Tuning a nanobody against holo-[acyl-carrier-protein] synthase

The target is a holo-[acyl-carrier-protein] synthase from an unclassified member of the candidate division Zixibacteria, and the sequence may cover just one domain. The site is formed mainly by helices, along with a short piece of strand and some loop residues.

Target sequence: MNLGLGVDIVSVPRIRKALKNNKFKNKIFTPREISYCQKRKNPEIYFAARFAAKEAVKKALAGKLKKIDWKEVEVAHNRDSSPKINLDSKVKKKLKNPKILITLSHTHEFAVAVAYLIKT

Starting nanobody: DVQLVESGGGSVQAGGSLRLSCAASGRDVILLSMAWFRQAPGKEREFVVAIRSIYGRTSYADSVKGRFTISVDNAKDTVYLQMNSLKPEDTAVYYCAASEELLRRGEDYDYWGLGTQVTVSS

Here is the predicted structure of the unmutated complex.
């Protein structure tokens, strides 16, 4: 059936430069994501991973929605600290409560995310 | 909405240079996929160059590689096209285009400028 798959890779240094602009940060990331990332030793790596995750999810959903805003896709965590995706309530309704798997990886130079839309 | 205003067009002899500017408003350029297209009289609009600043990725049409360079000033939300070693076949109206989608979806762009004329004489 129609499953969605998306991948994105982003430069950590480029995200670091972009984060100097507070408008960029606040447009892309939710308050919860900002709070989480800024508590980390190297926040730019965690921000880059979230940017990549949001893009990966948007790519996985591209055949189902025309446009998805950055904050409508939020990276959160399960109890076991594995990443999960929270979708804005309007997006969830349009897609009929989709199930999305996400995995993240990084180096000091790059962050990568893979998103998989499991049917519904 | 994104509004795009091109400038810097003009006439130049073959071998010369011009620099085009595209000022964007309504969105930060760093979050846009930006491109230049051109259209000569009686021809279809053709792709020239695209940039996705946040990814550090540029893509040039083969006909302009090595001669044209795209750059971005994020503080001014302005994209530049430096055109060197101009040829008569570069004569066209040059259009700035933008999309809020960073996906690779072909070359459909949501926002277009009105264009600026570039004329290259022999």
């Amino acid at each position: 059936m129609n499953l969605g798959l998306g991948v994105d890779i982003v430069s950590v240094p480029r995200i670091r430069k972009a984060l100097k602009n507070n408008k960029f940060k606040n447009k892309i990331f939710t308050p919860r994501e900002i709070s989480y990332c800024q508590k980390r030793k190297n926040p730019e790596i965690y921000f880059a991973a979230r940017f990549a995750a949001k893009e990966a999810v948007k790519k996985a959903l591209a055949g189902k929605l025309k446009k998805i805003d950055w904050k409508e896709v939020e990276v959160a965590h399960n109890r076991d600290s594995s990443p999960k995706i929270n979708l804005d309530s309007k997006v969830k309704k349009k897609l009929k409560n989709p199930k999305i798997l996400i995995t993240l990886s990084h180096t000091h130079e790059f962050a990568v995310a893979v998103a998989y839309l499991i049917k519904t | 909405d994104v509004q795009l205003v091109e400038s810097g067009g003009g006439s130049v002899q073959a071998g010369g240079s011009l620099r085009l500017s595209c000022a964007a408003s309504g969105r930060d350029v760093i979050l846009l996929s930006m491109a230049w297209f051109r259209q000569a009289p009686g021809k279809e609009r053709e792709f020239v160059v695209a940039i996705r600043s946040i990814y550090g990725r540029t893509s040039y049409a083969d006909s302009v590689k090595g001669r044209f360079t795209i750059s971005v000033d994020n503080a001014k939300d302005t994209v530049y096209l430096q055109m060197n070693s101009l040829k008569p076949e570069d004569t066209a109206v040059y259009y700035c285009a933008a999309s809020e989608e960073l996906l690779r979806r072909g070359e459909d762009y949501d926002y277009w400028g009105l264009g600026t004329q570039v004329t290259v004489s022999s």

Residues are numbered sequentially along each chain, without an antibody numbering scheme. Every structure and every effect on binding here is a model's prediction, and none has been measured. Each candidate is built from the current lead, initially the starting nanobody, and compared with it.

1. What does I54L do in the binder's CDR2? It is predicted to weaken binding. Ile54 rests against the target's Ile15, Phe24 and Phe51, whereas with leucine the model cannot place the binder reliably. The side chains are equally large and similarly greasy, so the position of the branch probably matters. The start remains the current lead.

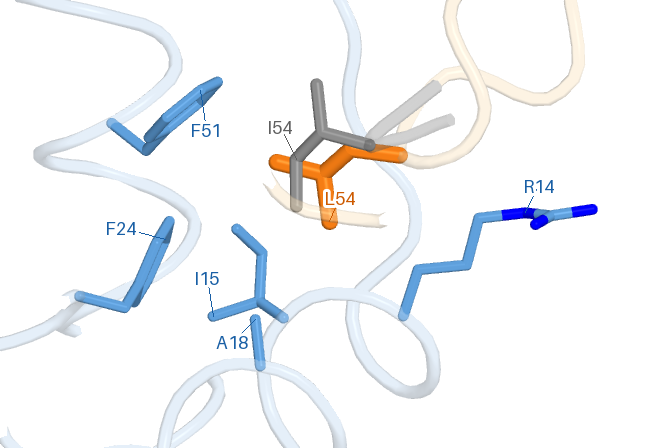
I54L beside target Ile15, Phe24 and Phe51, with the old side chain gray, the new one orange and target residues blue. In every panel, a dashed line is a polar contact in that particular model; only those that persist from model to model count as bonds in the text.

2. How does R57G/L102Q, spanning CDR2 and CDR3, fare? This candidate is less likely to bind, by the model, and is dropped. The binder's Arg57 only grazes target Ile9, while its Leu102 lies against target Trp70. After the swaps, no dependable binding arrangement emerges. Glycine may loosen CDR2 and glutamine may suit the aromatic ring poorly, but this pairing cannot separate the effects.

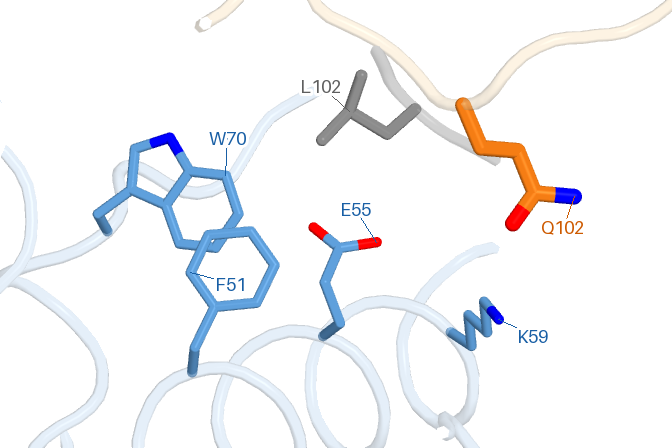
L102Q, laid onto the earlier design's pose, near target Phe51, Glu55, Lys59 and Trp70.

3. What follows from Y55V in CDR2? The candidate is predicted to bind worse, so the lead stands. The binder's Tyr55 hydrogen-bonds to target Asp8 and Glu55 and leans on Asp8, Val10 and Phe51. With valine, the binder's placement becomes uncertain, plausibly because this short side chain has neither the reach nor the hydroxyl of tyrosine.

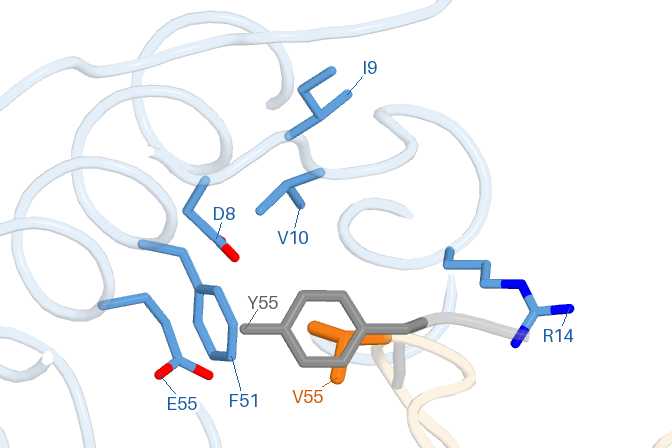
Y55V among target Asp8, Val10, Phe51 and Glu55.

4. And L31P, in CDR1? It is predicted to boost binding and becomes the current lead. Leu31 touches target Phe24, Lys27 and Ile28, yet proline keeps no stable contact. Instead the binder shifts, bringing its Ile30 against target Lys23 and Phe24 and its Leu32 against Phe24. Binder Arg27 also leaves the like-charged target Lys27. These gains seem to outweigh losing binder Ile54's contact with Ile15 and binder Glu100's salt bridge to Lys67. Proline restricts the backbone, so it may act by reshaping the loop.

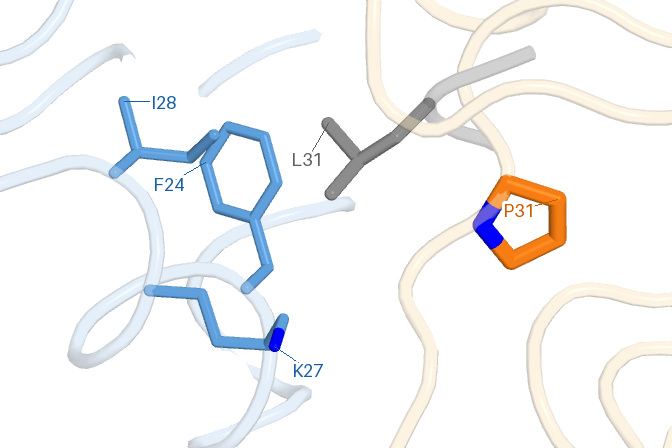
L31P next to target Phe24, Lys27 and Ile28.

5. Where does R52G in CDR2 leave the binder? It is predicted to bind far more weakly, and the swap is discarded. Binder Arg52 merely brushes target Glu55, but with glycine the model finds no convincing placement. So light a contact does not explain the drop; arginine may support the loop or offer a useful charge near the acid.

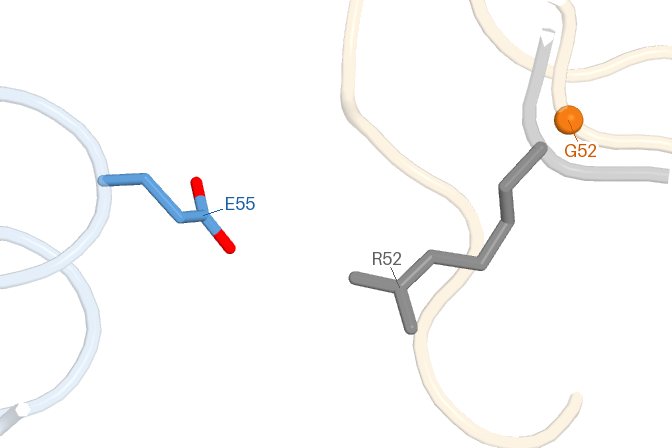
R52G near target Glu55.

6. What happens with Y55D in CDR2? Binding is predicted to diminish sharply, and the lead is unchanged. Binder Tyr55 now hydrogen-bonds to target Asp8 and sits against Asp8 and Val10. With aspartate, the arrangement is no longer reliable. The swap removes the ring and puts a negative charge in a position facing an acid, both likely penalties.

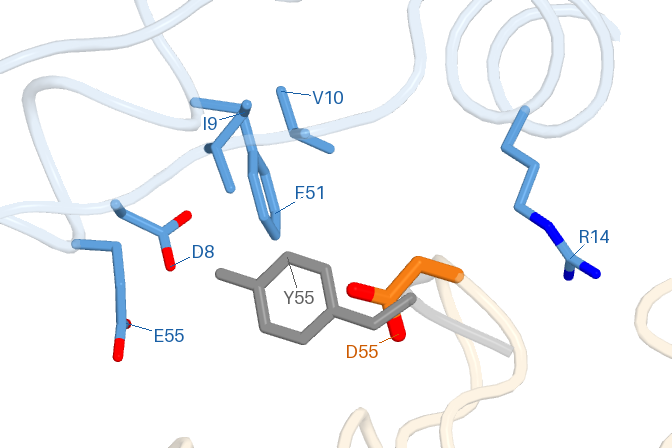
Y55D with target Asp8, Val10, Arg14 and Glu55.

7. Does I30V in CDR1 make a difference? Predicted binding is about the same, so the swap is not adopted. Valine meets target Lys23, Phe24 and Lys27 just as isoleucine does, suggesting that the extra carbon is dispensable. Elsewhere, binder Asp77 and the backbone of binder Asn74 gain hydrogen bonds to target Asn21, while binder Asp110 loses its salt bridge to Lys67.

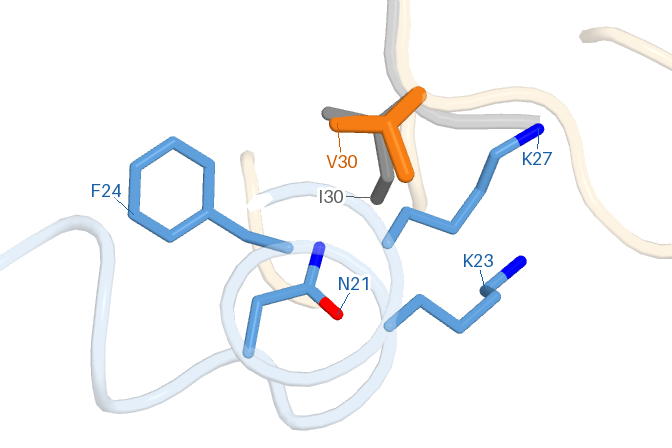
I30V against target Lys23, Phe24 and Lys27.

8. How does the model judge I54Y in CDR2? The candidate is much less likely to bind, by the model, and is set aside. In the current lead, binder Ile54 nestles against target Phe24 and Phe51. Tyrosine leaves the binder without a trustworthy placement, perhaps because its long, polar-tipped ring cannot fit the space isoleucine occupies.

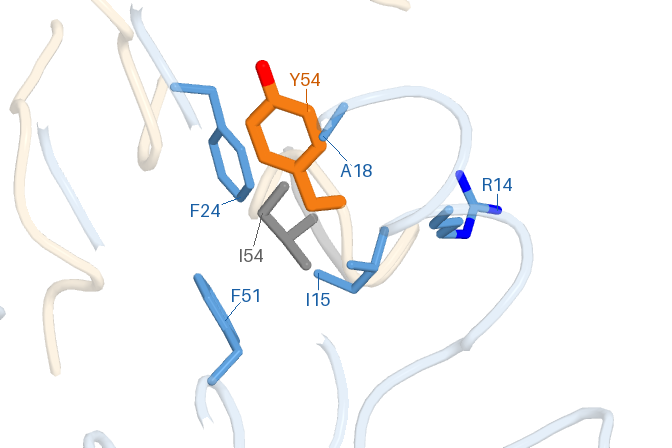
I54Y facing target Ile15, Phe24 and Phe51.

9. What comes of V29F/I30V in CDR1? The pair is predicted to strengthen binding, and this candidate takes the lead. Binder Val29 hardly reaches target Lys23, whereas Phe29 hydrogen-bonds to it through its backbone; Val30 keeps isoleucine's contacts. The backbones of binder Gly26 and Ser53 also gain hydrogen bonds, to target Lys23 and Arg14 respectively, and binder Ile54 regains Ile15. Since I30V alone made little difference, V29F is the likely driver, perhaps by settling the loop, although it is never tried alone.

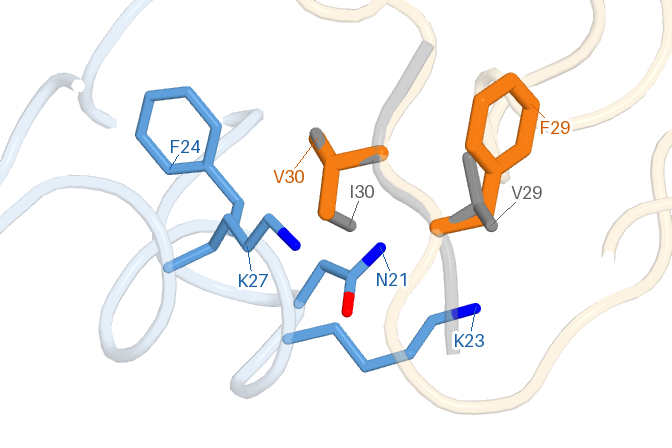
V29F/I30V alongside target Asn21, Lys23, Phe24 and Lys27.

10. What is the effect of Y55A in CDR2? The candidate is predicted to bind more weakly and is not kept. Alanine gives up tyrosine's hydrogen bond to target Asp8 and its contact with Asp8 and Val10, only skimming Arg14. The backbone hydrogen bonds from binder Gly26 to target Lys23 and from binder Ser53 to Arg14 also vanish, suggesting that tyrosine helps position the wider interface.

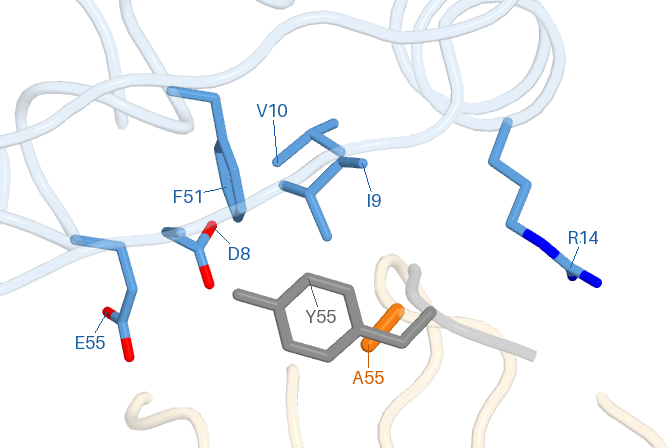
Y55A near target Asp8, Val10 and Arg14.

11. How does L102Q in CDR3 behave on its own? It is predicted to diminish binding, so leucine stays. Binder Leu102 fits against target Phe51, Glu55 and Trp70, while glutamine loses Trp70 and scarcely touches the others. A polar amide seems ill suited to this largely aromatic patch. Binder Tyr55 picks up Phe51, but binder Ser53 loses its bond to Arg14 and Ile54 slips off Ile15.

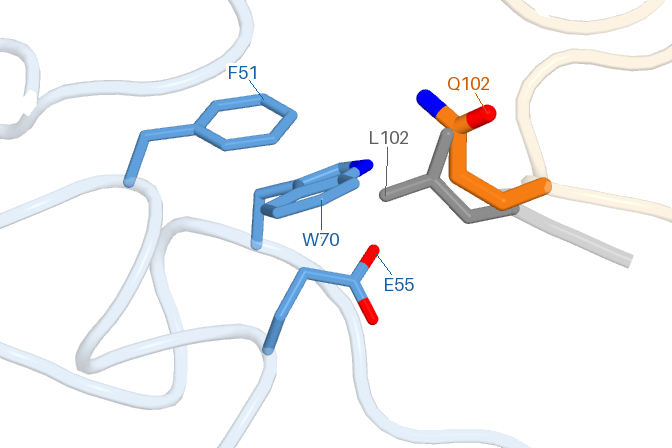
L102Q beside target Phe51, Glu55 and Trp70.

12. What about I54S in CDR2? This candidate is predicted to bind far worse and is rejected. Binder Ile54 covers target Ile15, Phe24 and Phe51; with small, polar serine, the model cannot settle on a placement. Taken with the leucine and tyrosine results, this suggests a hydrophobic pocket that is particular about both size and shape.

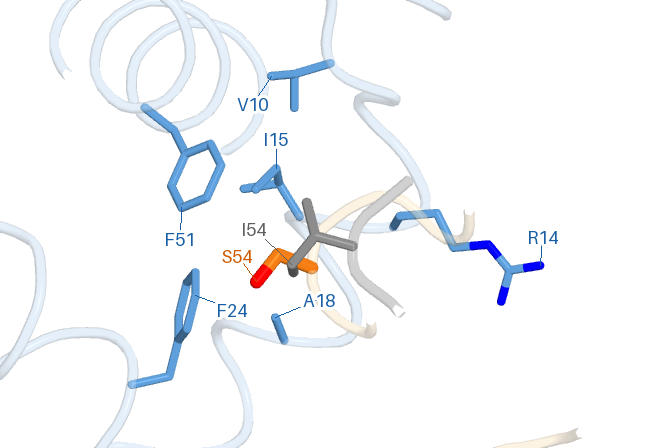
I54S among target Ile15, Phe24 and Phe51.

13. How does Y55N in CDR2 compare with the current lead? It is less likely to bind, by the model, so tyrosine remains. Asparagine can form hydrogen bonds, yet it reproduces neither the bond to target Asp8 nor the contact with Val10, and only brushes Arg14. Polarity without tyrosine's length and ring appears insufficient.

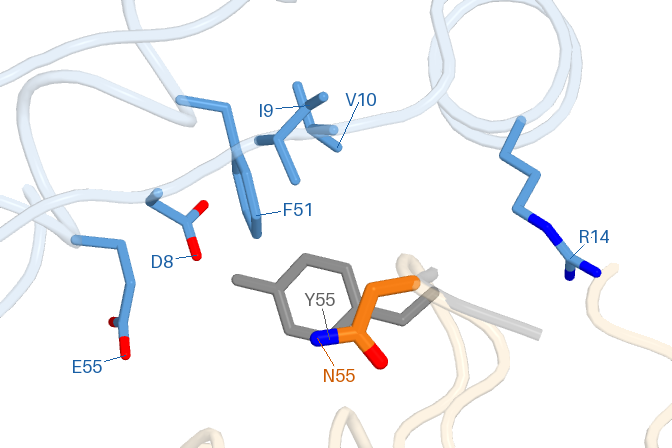
Y55N close to target Asp8, Val10 and Arg14.

14. What does D110N bring to CDR3? The swap is predicted to weaken binding and goes no further. Binder Asp110 forms a salt bridge with target Lys67, while the similarly shaped but neutral asparagine holds no lasting contact, so the charge probably matters. Binder Tyr55 gains Phe51, but the backbone hydrogen bonds from binder Ser53 to target Arg14 and from binder Glu100 to Trp70 are lost.

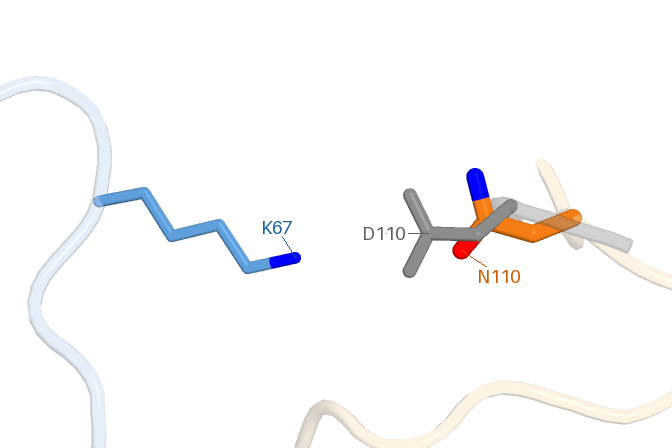
D110N near target Lys67.

15. And E101Q, also in CDR3? This candidate is predicted to bind more tightly and becomes the current lead. Binder Glu101 pairs with target Lys58 but also lies near the negative Asp69. Glutamine hydrogen-bonds to Lys58 and to the backbone of target Ile68, and presumably escapes the repulsion. Binder Leu32 also gains Phe51, although binder Phe29 loses its bond to Lys23 and Tyr55 leaves Val10. Whether an acid helps seems to depend on all its neighbors.

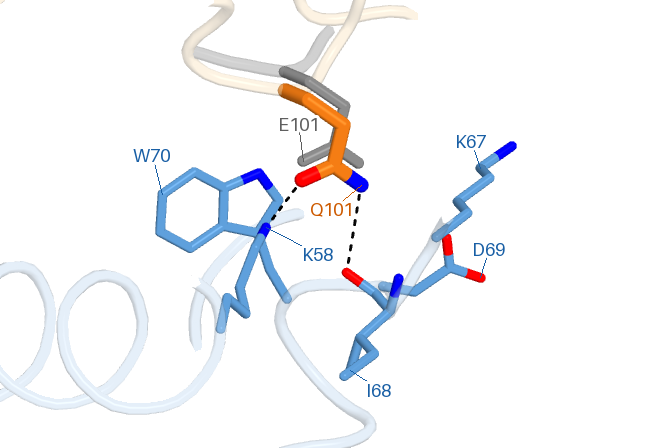
E101Q with target Lys58, Lys67, Ile68 and Asp69.

16. How does G26E/Y55F, in CDR1 and CDR2, turn out? It is predicted to bind worse, and neither swap is retained. Binder Gly26 lightly touches target Lys23, whereas glutamate makes no persistent contact. Phe55, lacking tyrosine's hydroxyl, leaves target Asp8 to lie against Arg14 and Phe51, with a backbone hydrogen bond to Arg14. Binder Ser53 loses its own bond to Arg14, while binder Arg27's backbone gains one to Lys23. Losing Asp8 would fit the other results at position 55, but either swap could be responsible.

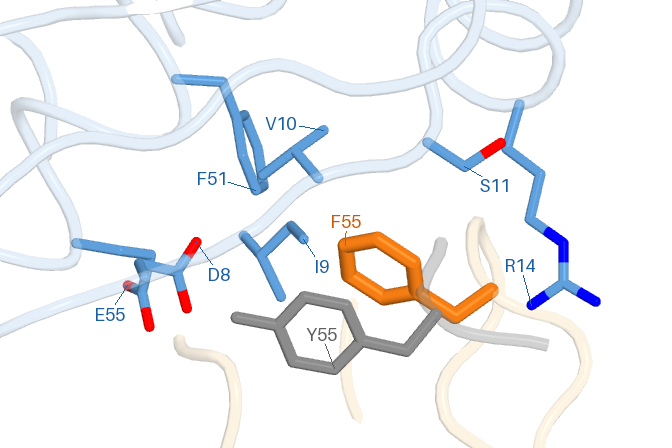
Y55F amid target Asp8, Val10, Arg14 and Phe51.

17. What results from S53W in CDR2? The candidate is predicted to bind better and takes over as the current lead. Tryptophan keeps serine's backbone hydrogen bond to target Arg14 and adds contact with Ala18 and Phe24. Its broad ring probably covers hydrophobic surface beyond serine's reach. Binder Phe29 also recovers its backbone bond to target Lys23.

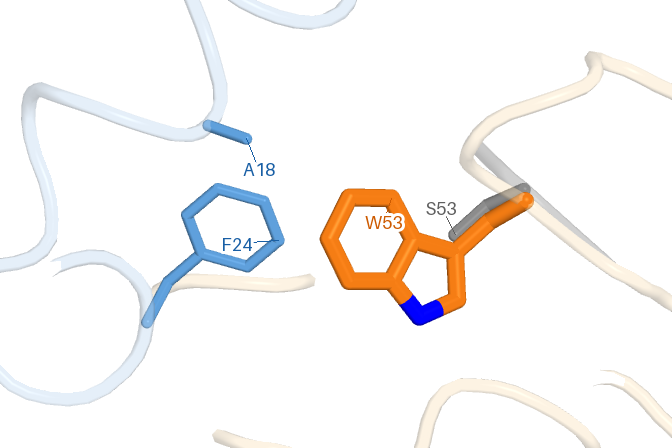
S53W next to target Ala18 and Phe24.

18. What does Y55D do in this new setting? It is predicted to diminish binding, and the lead holds. Binder Tyr55 is bonded to target Asp8 and once more touches Val10, whereas aspartate just grazes Arg14. Binder Trp53 also loses Phe24. The drop is smaller than with the earlier Y55D, perhaps because the remaining interface now holds the binder in place.

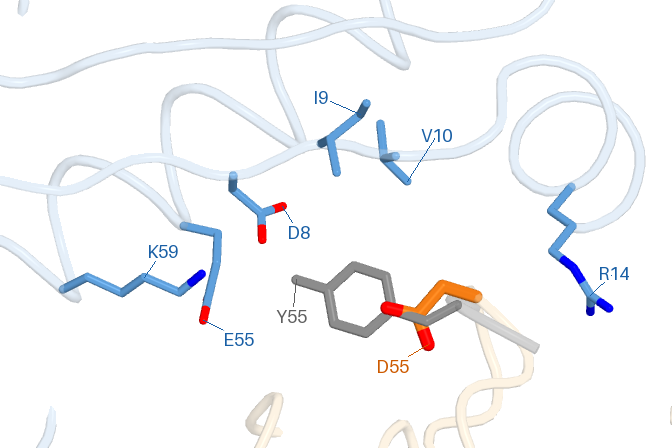
Y55D near target Asp8, Val10, Arg14 and Glu55.

The best design overall is candidate 17, carrying V29F/I30V/L31P/S53W/E101Q. It is predicted to bind far better than the start, and the model is confident in its interface.

Final nanobody: DVQLVESGGGSVQAGGSLRLSCAASGRDFVPLSMAWFRQAPGKEREFVVAIRWIYGRTSYADSVKGRFTISVDNAKDTVYLQMNSLKPEDTAVYYCAASEQLLRRGEDYDYWGLGTQVTVSS

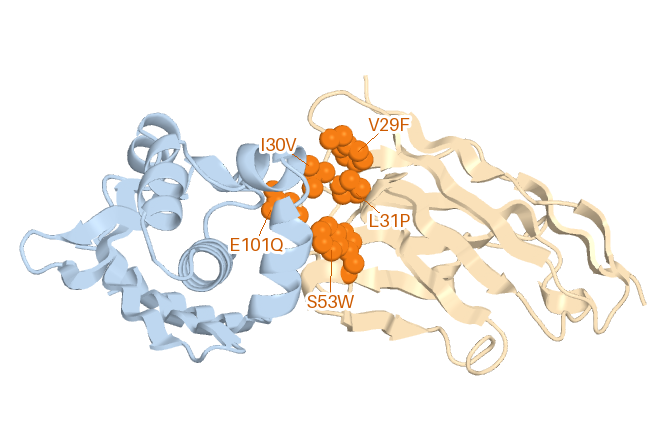
The final complex, with the target pale blue, the binder pale orange and the side chains that differ from the start as orange spheres.

So what does this target want from a binder? The predictions favor close hydrophobic cover of its Ile15, Ala18, Phe24, Phe51 and Trp70. On the binder, that means a large aromatic at 53, isoleucine at 54, and leucines at 32 and 102. At 55 they favor tyrosine, which reaches target Asp8 with a hydrogen bond and rests on Val10. In CDR1 they favor phenylalanine at 29 and proline at 31, apparently for loop shape, with valine or isoleucine at 30 against target Lys23, Phe24 and Lys27.

Around this core, the modelled interface pairs binder acids with target lysines: Asp110 with Lys67, Glu100 with Lys27, and framework Asp77 with Lys23, though only Asp110 is tested by a swap. Binder position 101, close to target Asp69 as well as Lys58, does better with neutral glutamine. The predictions argue against shortening Tyr55 or making it acidic, altering the size or branching of Ile54, making Leu102 polar, neutralizing Asp110, and replacing Arg52 with glycine, however little that arginine seems to touch.